# Designing a minibinder for a Tumebacillus HMA domain-containing protein

Target, an HMA domain-containing protein from Tumebacillus: MATGKFILQGMKGEDDAKRVDETLRGVWGIQDVNLHVEKAEVNFRYDERAASYQDLKQALIDQGFGVVEGRMSDGQRL

Starting binder: SEALRERLVRIASRYTGSGLKARQAARFIALSMEDAGVEELPEENYEELAAAVKELYEKYAEGEEFNANFESLYEAFKKAIRRLAQ

Co-folded model of the target and the binder:
Amino acid sequence: MATGKFILQGMKGEDDAKRVDETLRGVWGIQDVNLHVEKAEVNFRYDERAASYQDLKQALIDQGFGVVEGRMSDGQRL
Amino acid sequence: SEALRERLVRIASRYTGSGLKARQAARFIALSMEDAGVEELPEENYEELAAAVKELYEKYAEGEEFNANFESLYEAFKKAIRRLAQ
């Protein structure tokens, strides 16, 4: 289990936050998703046996969000 | 290996379409093989593996269902991989 954080461009309100949440929850291996709309920030946990940090980042880019700063915490096992 | 990973992406793409799901399936299988101590399968058994991937996706197409059953699926896949490696 790994954790990650994105700082997002384009998340301006509850509709955008809902889209981010739905996008991440649809990714195979996602565990927890915590959004902080006022900071344009999402924190998440995922199982690296199914997903990579890059997979999650790409899913959000595909939905039209910019990922300004991404961070993996606690090392990703690959 | 890198070659293995790309082969697995190609196999998964036939059933899931190209994109994220294909890469996730390839990752899942490659890590299952590594954890099972299997570096590669006999060439003919990759098609049998592909059939297993197809069945997996047909049953667990919804991401939330995959996540709810992840551990048991991972263990079942490791067991199947060990069988196919023989």

None of these binders has been made or tested; all structures and outcomes are computed.

## Around the target's Trp28 and Arg49 loops

Q: Step 1 mutates the binder with p.Lys21Arg, p.Gln24Leu and p.Glu71Asp. Lys21 hydrogen-bonds to the target backbone at Gly26, Gln24 does so at Trp28 and Ala50, and Glu71 forms a salt bridge with target Arg49. What happens?

A: Predicted affinity holds steady, and the starting binder remains the reference, the design each step builds on. Those hydrogen bonds disappear, while Asp71 keeps the bridge. New packing may compensate: Leu24 meets target Ala51 and Asp55, and binder Val53 and Tyr57 meet target Trp28.

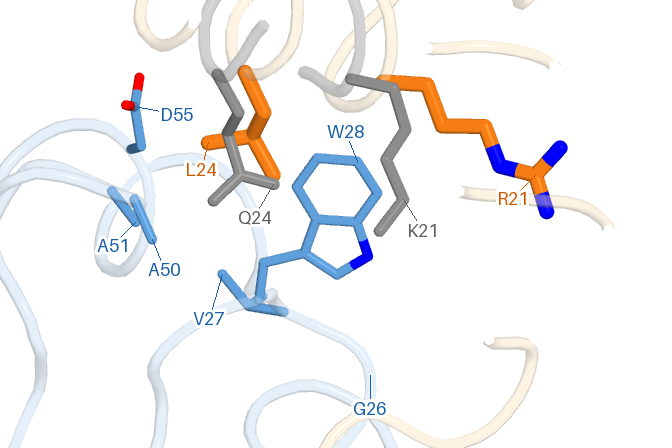
Binder p.Gln24Leu and p.Lys21Arg, old side chains gray and new orange, with target Gly26, Trp28, Ala50 and Asp55 in blue. Throughout, dashed lines are the polar contacts of just the one model drawn; a bond that most other predictions lack is treated as absent in the text.

Q: Binder Leu56 rests against target Trp28, and binder Glu64 grazes target Arg25. What do p.Leu56Arg and p.Glu64Ile do in step 2?

A: The variant scores about level with the reference, which stays. Neither new residue holds a target contact, but Val53 and Tyr57 again reach target Trp28, perhaps replacing the leucine's contribution.

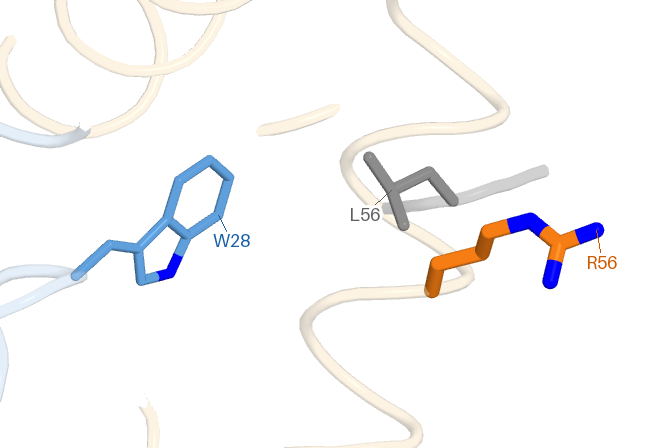
Binder p.Leu56Arg beside target Trp28.

Q: Step 3 applies p.Phe66Arg and p.Glu71Lys to residues touching target Trp28 and Arg49, respectively. What follows?

A: Predicted affinity falls, and both are dropped. No reliable binding arrangement emerges. Plausibly, the binder loses aromatic packing while Lys71 repels target Arg49.

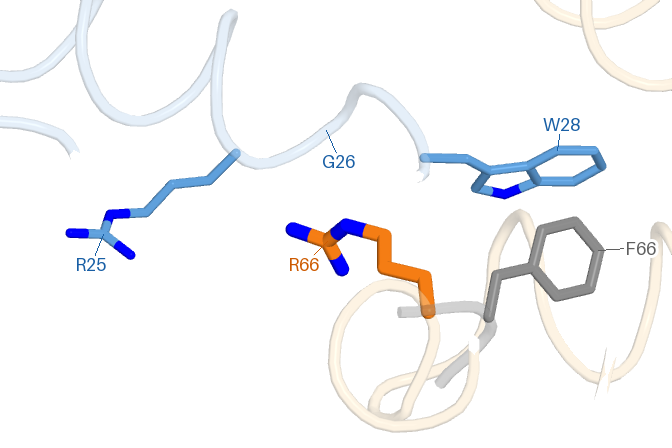
Binder p.Phe66Arg with target Arg25, Gly26 and Trp28.

Q: Binder Arg27 hydrogen-bonds to the target's Glu48 backbone and lies against its Ala50 and Ala51; binder Tyr57 has no lasting contact. How do p.Arg27Pro and p.Tyr57His fare in step 4?

A: They are predicted to destabilize the complex and are discarded. The binder's placement is uncertain, though proline, lacking a backbone NH, may disrupt helix 2.

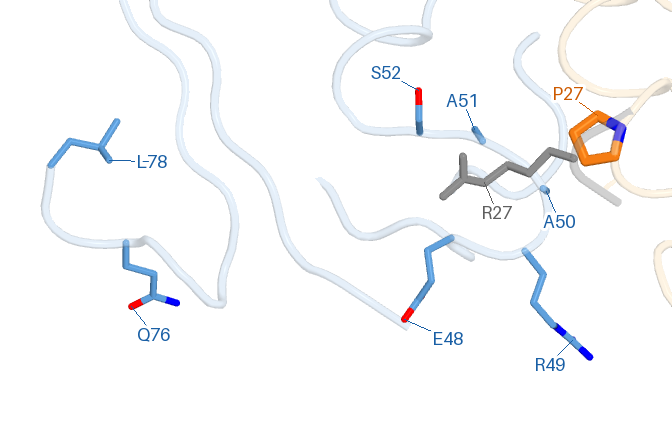
Binder p.Arg27Pro with target Glu48 through Ser52.

Q: Step 5 combines p.Gln24Arg, p.Arg27His and p.Phe66Leu, replacing two hydrogen-bond partners of the target backbone and a ring against target Trp28. What results?

A: The variant scores below the reference and is set aside. With no dependable model of the complex, the loss of those contacts is only a possible explanation.

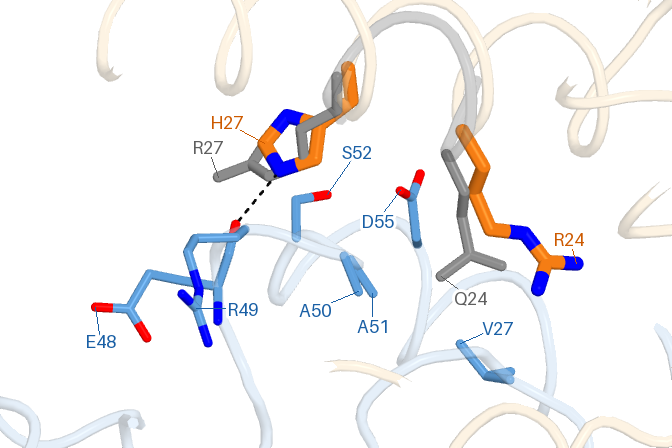
Binder p.Arg27His and p.Gln24Arg with target Val27, Glu48 through Ser52, and Asp55.

Q: Step 6 brings p.Tyr57Glu, p.Glu62Gly and p.Ser72Glu, all at positions without persistent target contacts. What is the effect?

A: The trio is expected to enhance affinity and enters the reference. Binder Glu57 and Val53 now lie against target Trp28. Covering that ring may help, although Val53 also reaches it in steps 1 and 2 without a net gain.

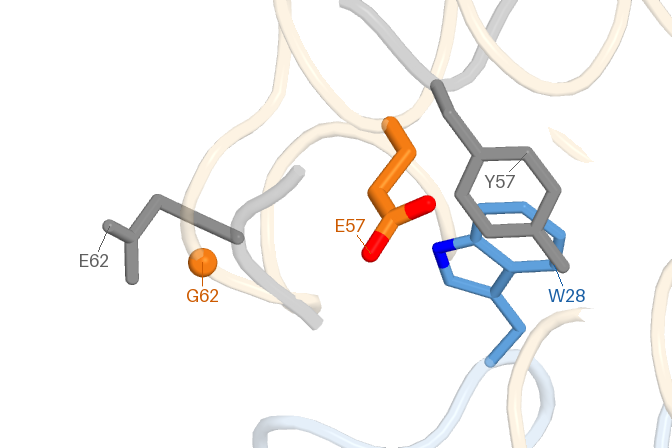
Binder p.Tyr57Glu and p.Glu62Gly with target Trp28, the old binder overlaid on the new pose.

Q: Binder Arg27 now spans target Glu48 through Ser52, and binder Phe28 brushes target Arg49. What comes of p.Arg27Val and p.Phe28Gln in step 7?

A: Predicted affinity falls sharply, so the reference stands. The binding geometry is unresolved, but a short valine probably cannot match arginine's reach or replace its hydrogen bond.

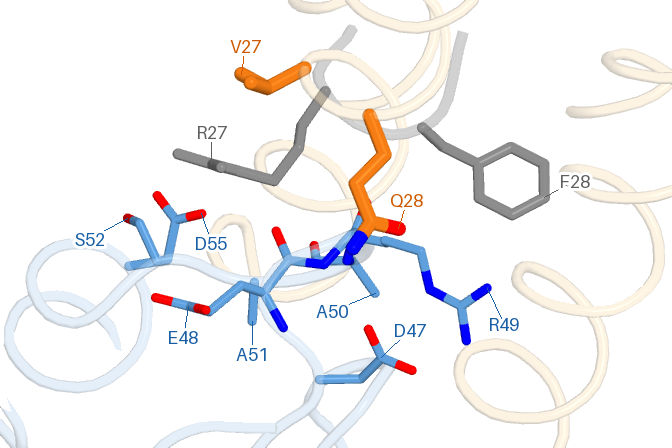
Binder p.Arg27Val and p.Phe28Gln, overlaid on the earlier pose, with target Asp47 through Ser52.

Q: Step 8 tries p.Lys21Asp and p.Glu71Trp. Lys21 contacts target Gly26 and Trp28, while Glu71 pairs with target Arg49 near the like-charged target Asp47. How does the complex respond?

A: The pair is predicted to destabilize it greatly and is dropped. New contacts cannot be assigned, but aspartate's side chain cannot donate lysine's hydrogen bond, and tryptophan cannot form a salt bridge. Either could matter.

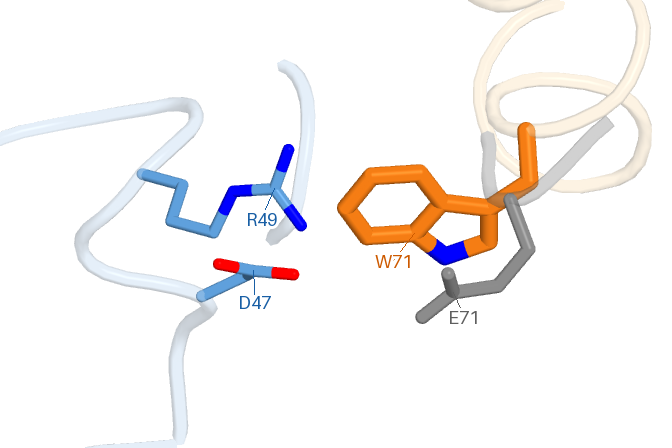
Binder p.Glu71Trp with target Asp47 and Arg49.

## The target's Gly26, Arg49 and Asp55 patches

Q: Step 9 introduces p.Leu31Ala, p.Met33Arg and p.Gly63Pro. Leu31 leans on target Arg49, Met33 has no stable contact, and Gly63 skims target Arg25, Gly26 and Trp28. What changes?

A: Predicted affinity rises, and all three carry forward. Ala31 still meets target Arg49, which gains a backbone-to-backbone hydrogen bond with binder Phe28. Pro63 settles against target Gly26 and may stiffen the start of helix 4, though its share is not isolated.

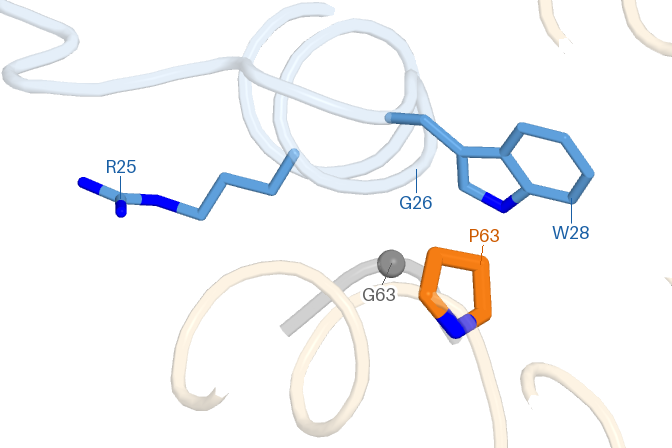
Binder p.Gly63Pro with target Arg25, Gly26 and Trp28.

Q: Binder Leu20 sits against target Asp55, and binder Glu71 bridges to target Arg49. What about p.Leu20Gln and p.Glu71Asp in step 10?

A: They are expected to reduce affinity and are not kept. Asp71 preserves the bridge, whereas Gln20 only grazes target Val27, Asp55 and Ala59. Lost leucine packing seems the likelier cause.

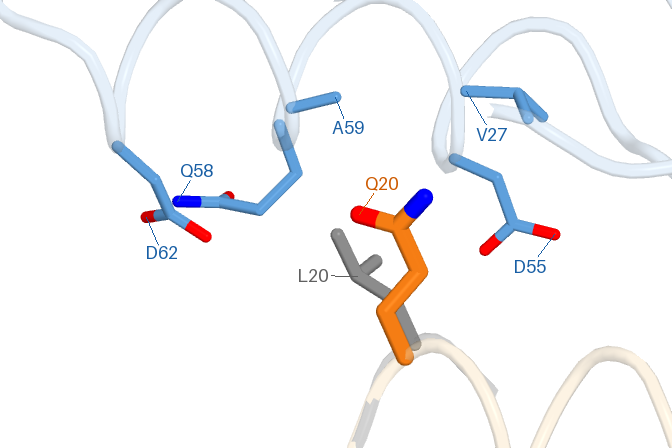
Binder p.Leu20Gln with target Val27, Asp55 and Ala59.

Q: Step 11 pairs p.Lys21Val with p.Phe70Asn. Lys21 engages target Gly26 and Trp28; Phe70 covers target Asp47, Arg49 and Ala50. Where does the variant land?

A: It scores far below the reference and is discarded. Val21 loses the hydrogen bond and scarcely reaches target Trp28. Asn70 hydrogen-bonds to target Asp47 but gives up the ring's broad packing. Both losses probably contribute.

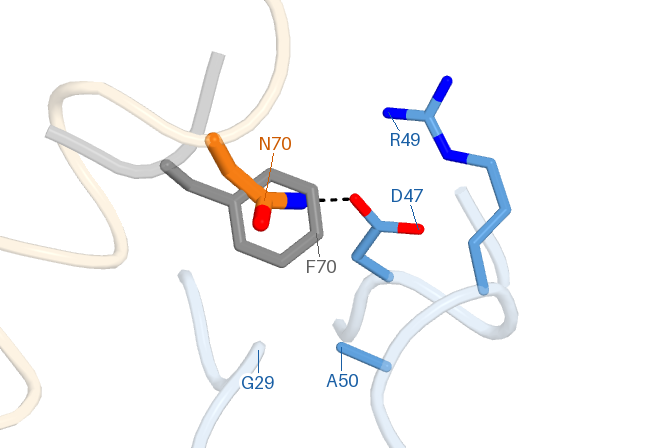
Binder p.Phe70Asn with target Gly29, Asp47, Arg49 and Ala50.

## Behind the contact surface

Q: Step 12 makes p.Ser32Ala and p.Ala61Gly, where neither original residue consistently touches the target. What happens?

A: Together they are predicted to stabilize the complex, giving a new reference. Neither gains a contact, but binder Glu64 now rests on target Arg25. Alanine suits helices and glycine frees loops, so the benefit may be indirect.

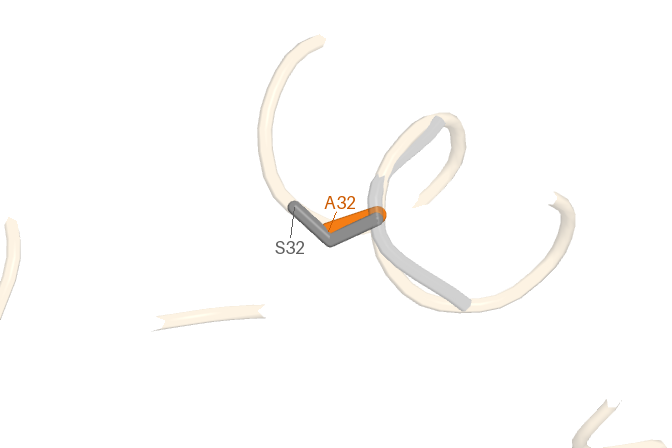
Binder p.Ser32Ala, with no target residue close enough to draw.

Q: Binder Ala30 and Ile81 also lack steady target contacts. How do p.Ala30Leu and p.Ile81Val fare in step 13?

A: The variant scores above the reference and replaces it. Both positions stay off the interface, while binder Phe28 meets target Ala50 and binder Asn67 gains a backbone hydrogen bond to target Gln31. Internal repacking may adjust helices 2 and 4.

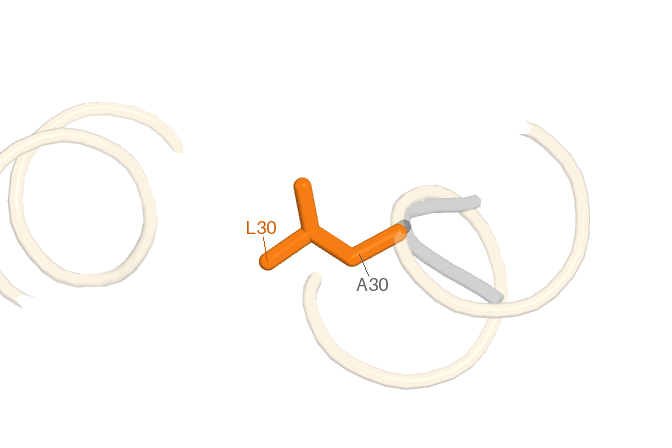
Binder p.Ala30Leu, with no target residue nearby.

## The helices facing target Trp28 and Arg49

Q: Step 14 combines p.Glu2Pro, p.Tyr74Phe and p.Ala80Leu. Of these residues, only Tyr74 engages the target, at Arg49. What follows?

A: Predicted affinity is essentially unchanged, and the reference stays. Phe74 keeps that packing, suggesting the hydroxyl is dispensable. Binder Phe28 loses touch with target Ala50.

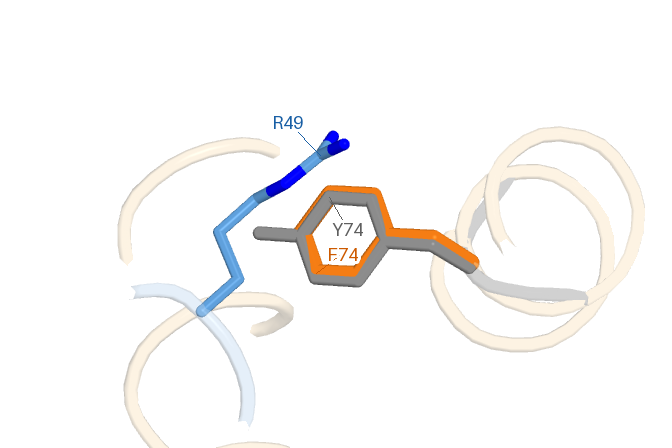
Binder p.Tyr74Phe beside target Arg49.

Q: Step 15 applies p.Gln24Asn, p.Lys54Met and p.Tyr60Phe. Gln24 bonds to the backbone of target Trp28 and Ala50, Lys54 brushes that tryptophan, and Tyr60 has no regular contact. What results?

A: The set is expected to reduce affinity and is dropped. Asn24 keeps its bonds, and binder Met54 and Ala25 meet target Trp28. However, binder Arg27 loses its hydrogen bond to target Glu48 and its packing against target Ser52, and binder Phe28 leaves target Ala50. The shorter amide may shift helix 2.

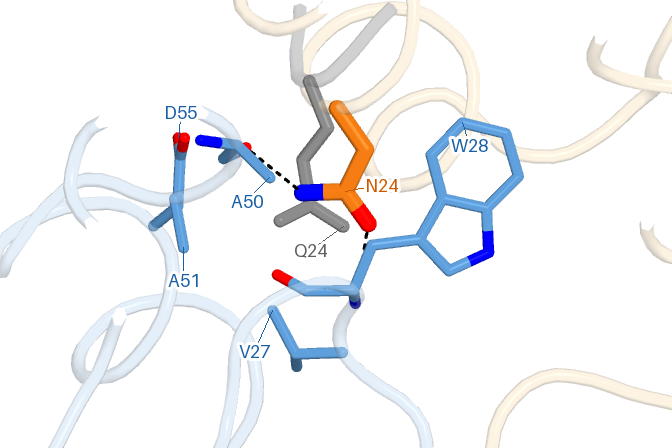
Binder p.Gln24Asn with target Val27, Trp28, Ala50, Ala51 and Asp55.

Q: In step 16, p.Glu47Ser and p.Phe77Ile replace binder residues with no sustained target contact. What is the effect?

A: The variant scores roughly even with the reference, which is retained. Neither newcomer engages the target, and binder Asn67 loses its bond to target Gln31 at no apparent cost.

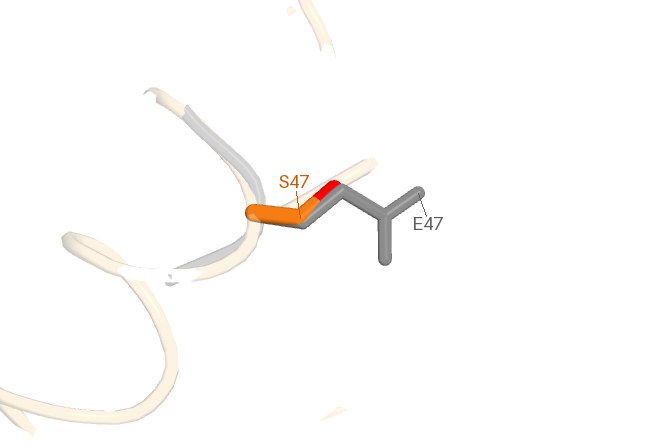
Binder p.Glu47Ser, with no target residue in range.

Q: Binder Pro63 rests on target Gly26, and binder Phe70 covers target Gly29, Asp47, Arg49 and Ala50. What do p.Pro63Gly and p.Phe70Tyr do in step 17?

A: Predicted affinity falls steeply, and neither is kept. Tyr70 hydrogen-bonds to target Asp47 but leaves target Arg49, and Gly63 makes only glancing contacts. Binder Glu57 and Asn67 lose hydrogen bonds to target Trp28 and Gln31, respectively. As in step 11, a polar bond at position 70 may be a poor trade for packing, though a second mutation clouds both cases.

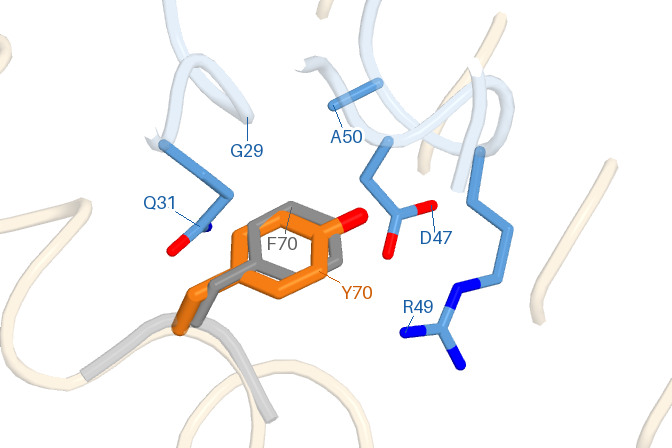
Binder p.Phe70Tyr with target Gly29, Gln31, Asp47, Arg49 and Ala50.

## The whole interface

The best design is the reference from step 13. It combines the mutations of steps 6, 9, 12 and 13 and scores far above the starting binder.

Final binder: SEALRERLVRIASRYTGSGLKARQAARFILAAREDAGVEELPEENYEELAAAVKELEEKYGGPEEFNANFEELYEAFKKAVRRLAQ

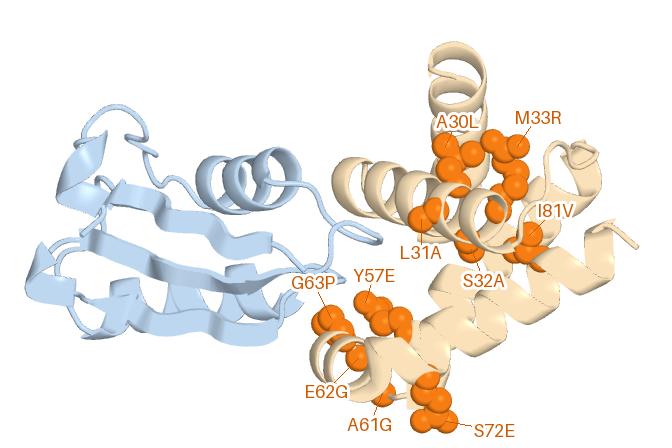
The final complex, target pale blue and binder pale orange, with side chains that differ from the start as orange spheres.

The predictions favor a binder that grips two target loops. Around target Trp28, they favor packing from binder Val53, Glu57 and the aromatic Phe66, with Pro63 against target Gly26. Binder Lys21, Gln24 and Asn67 supply polar side chains that hydrogen-bond to this loop's backbone.

Along target Asp47 through Ser52, they favor a long hydrogen-bond donor at binder Arg27, a nonpolar ring at Phe70, and aromatic residues at 28 and 74. An acid at binder position 71 pairs with target Arg49, and a small alanine suffices at binder position 31. Target Asp55 takes packing from binder Leu20 and a salt bridge from binder Arg23.

The models disfavor variants that replace binder Arg27 or Phe66, put polar groups at 20 or 70, shorten Lys21, or remove the acid at 71, although each such change comes with other mutations. Every predicted gain preserves these anchors and adjusts the residues around or behind them.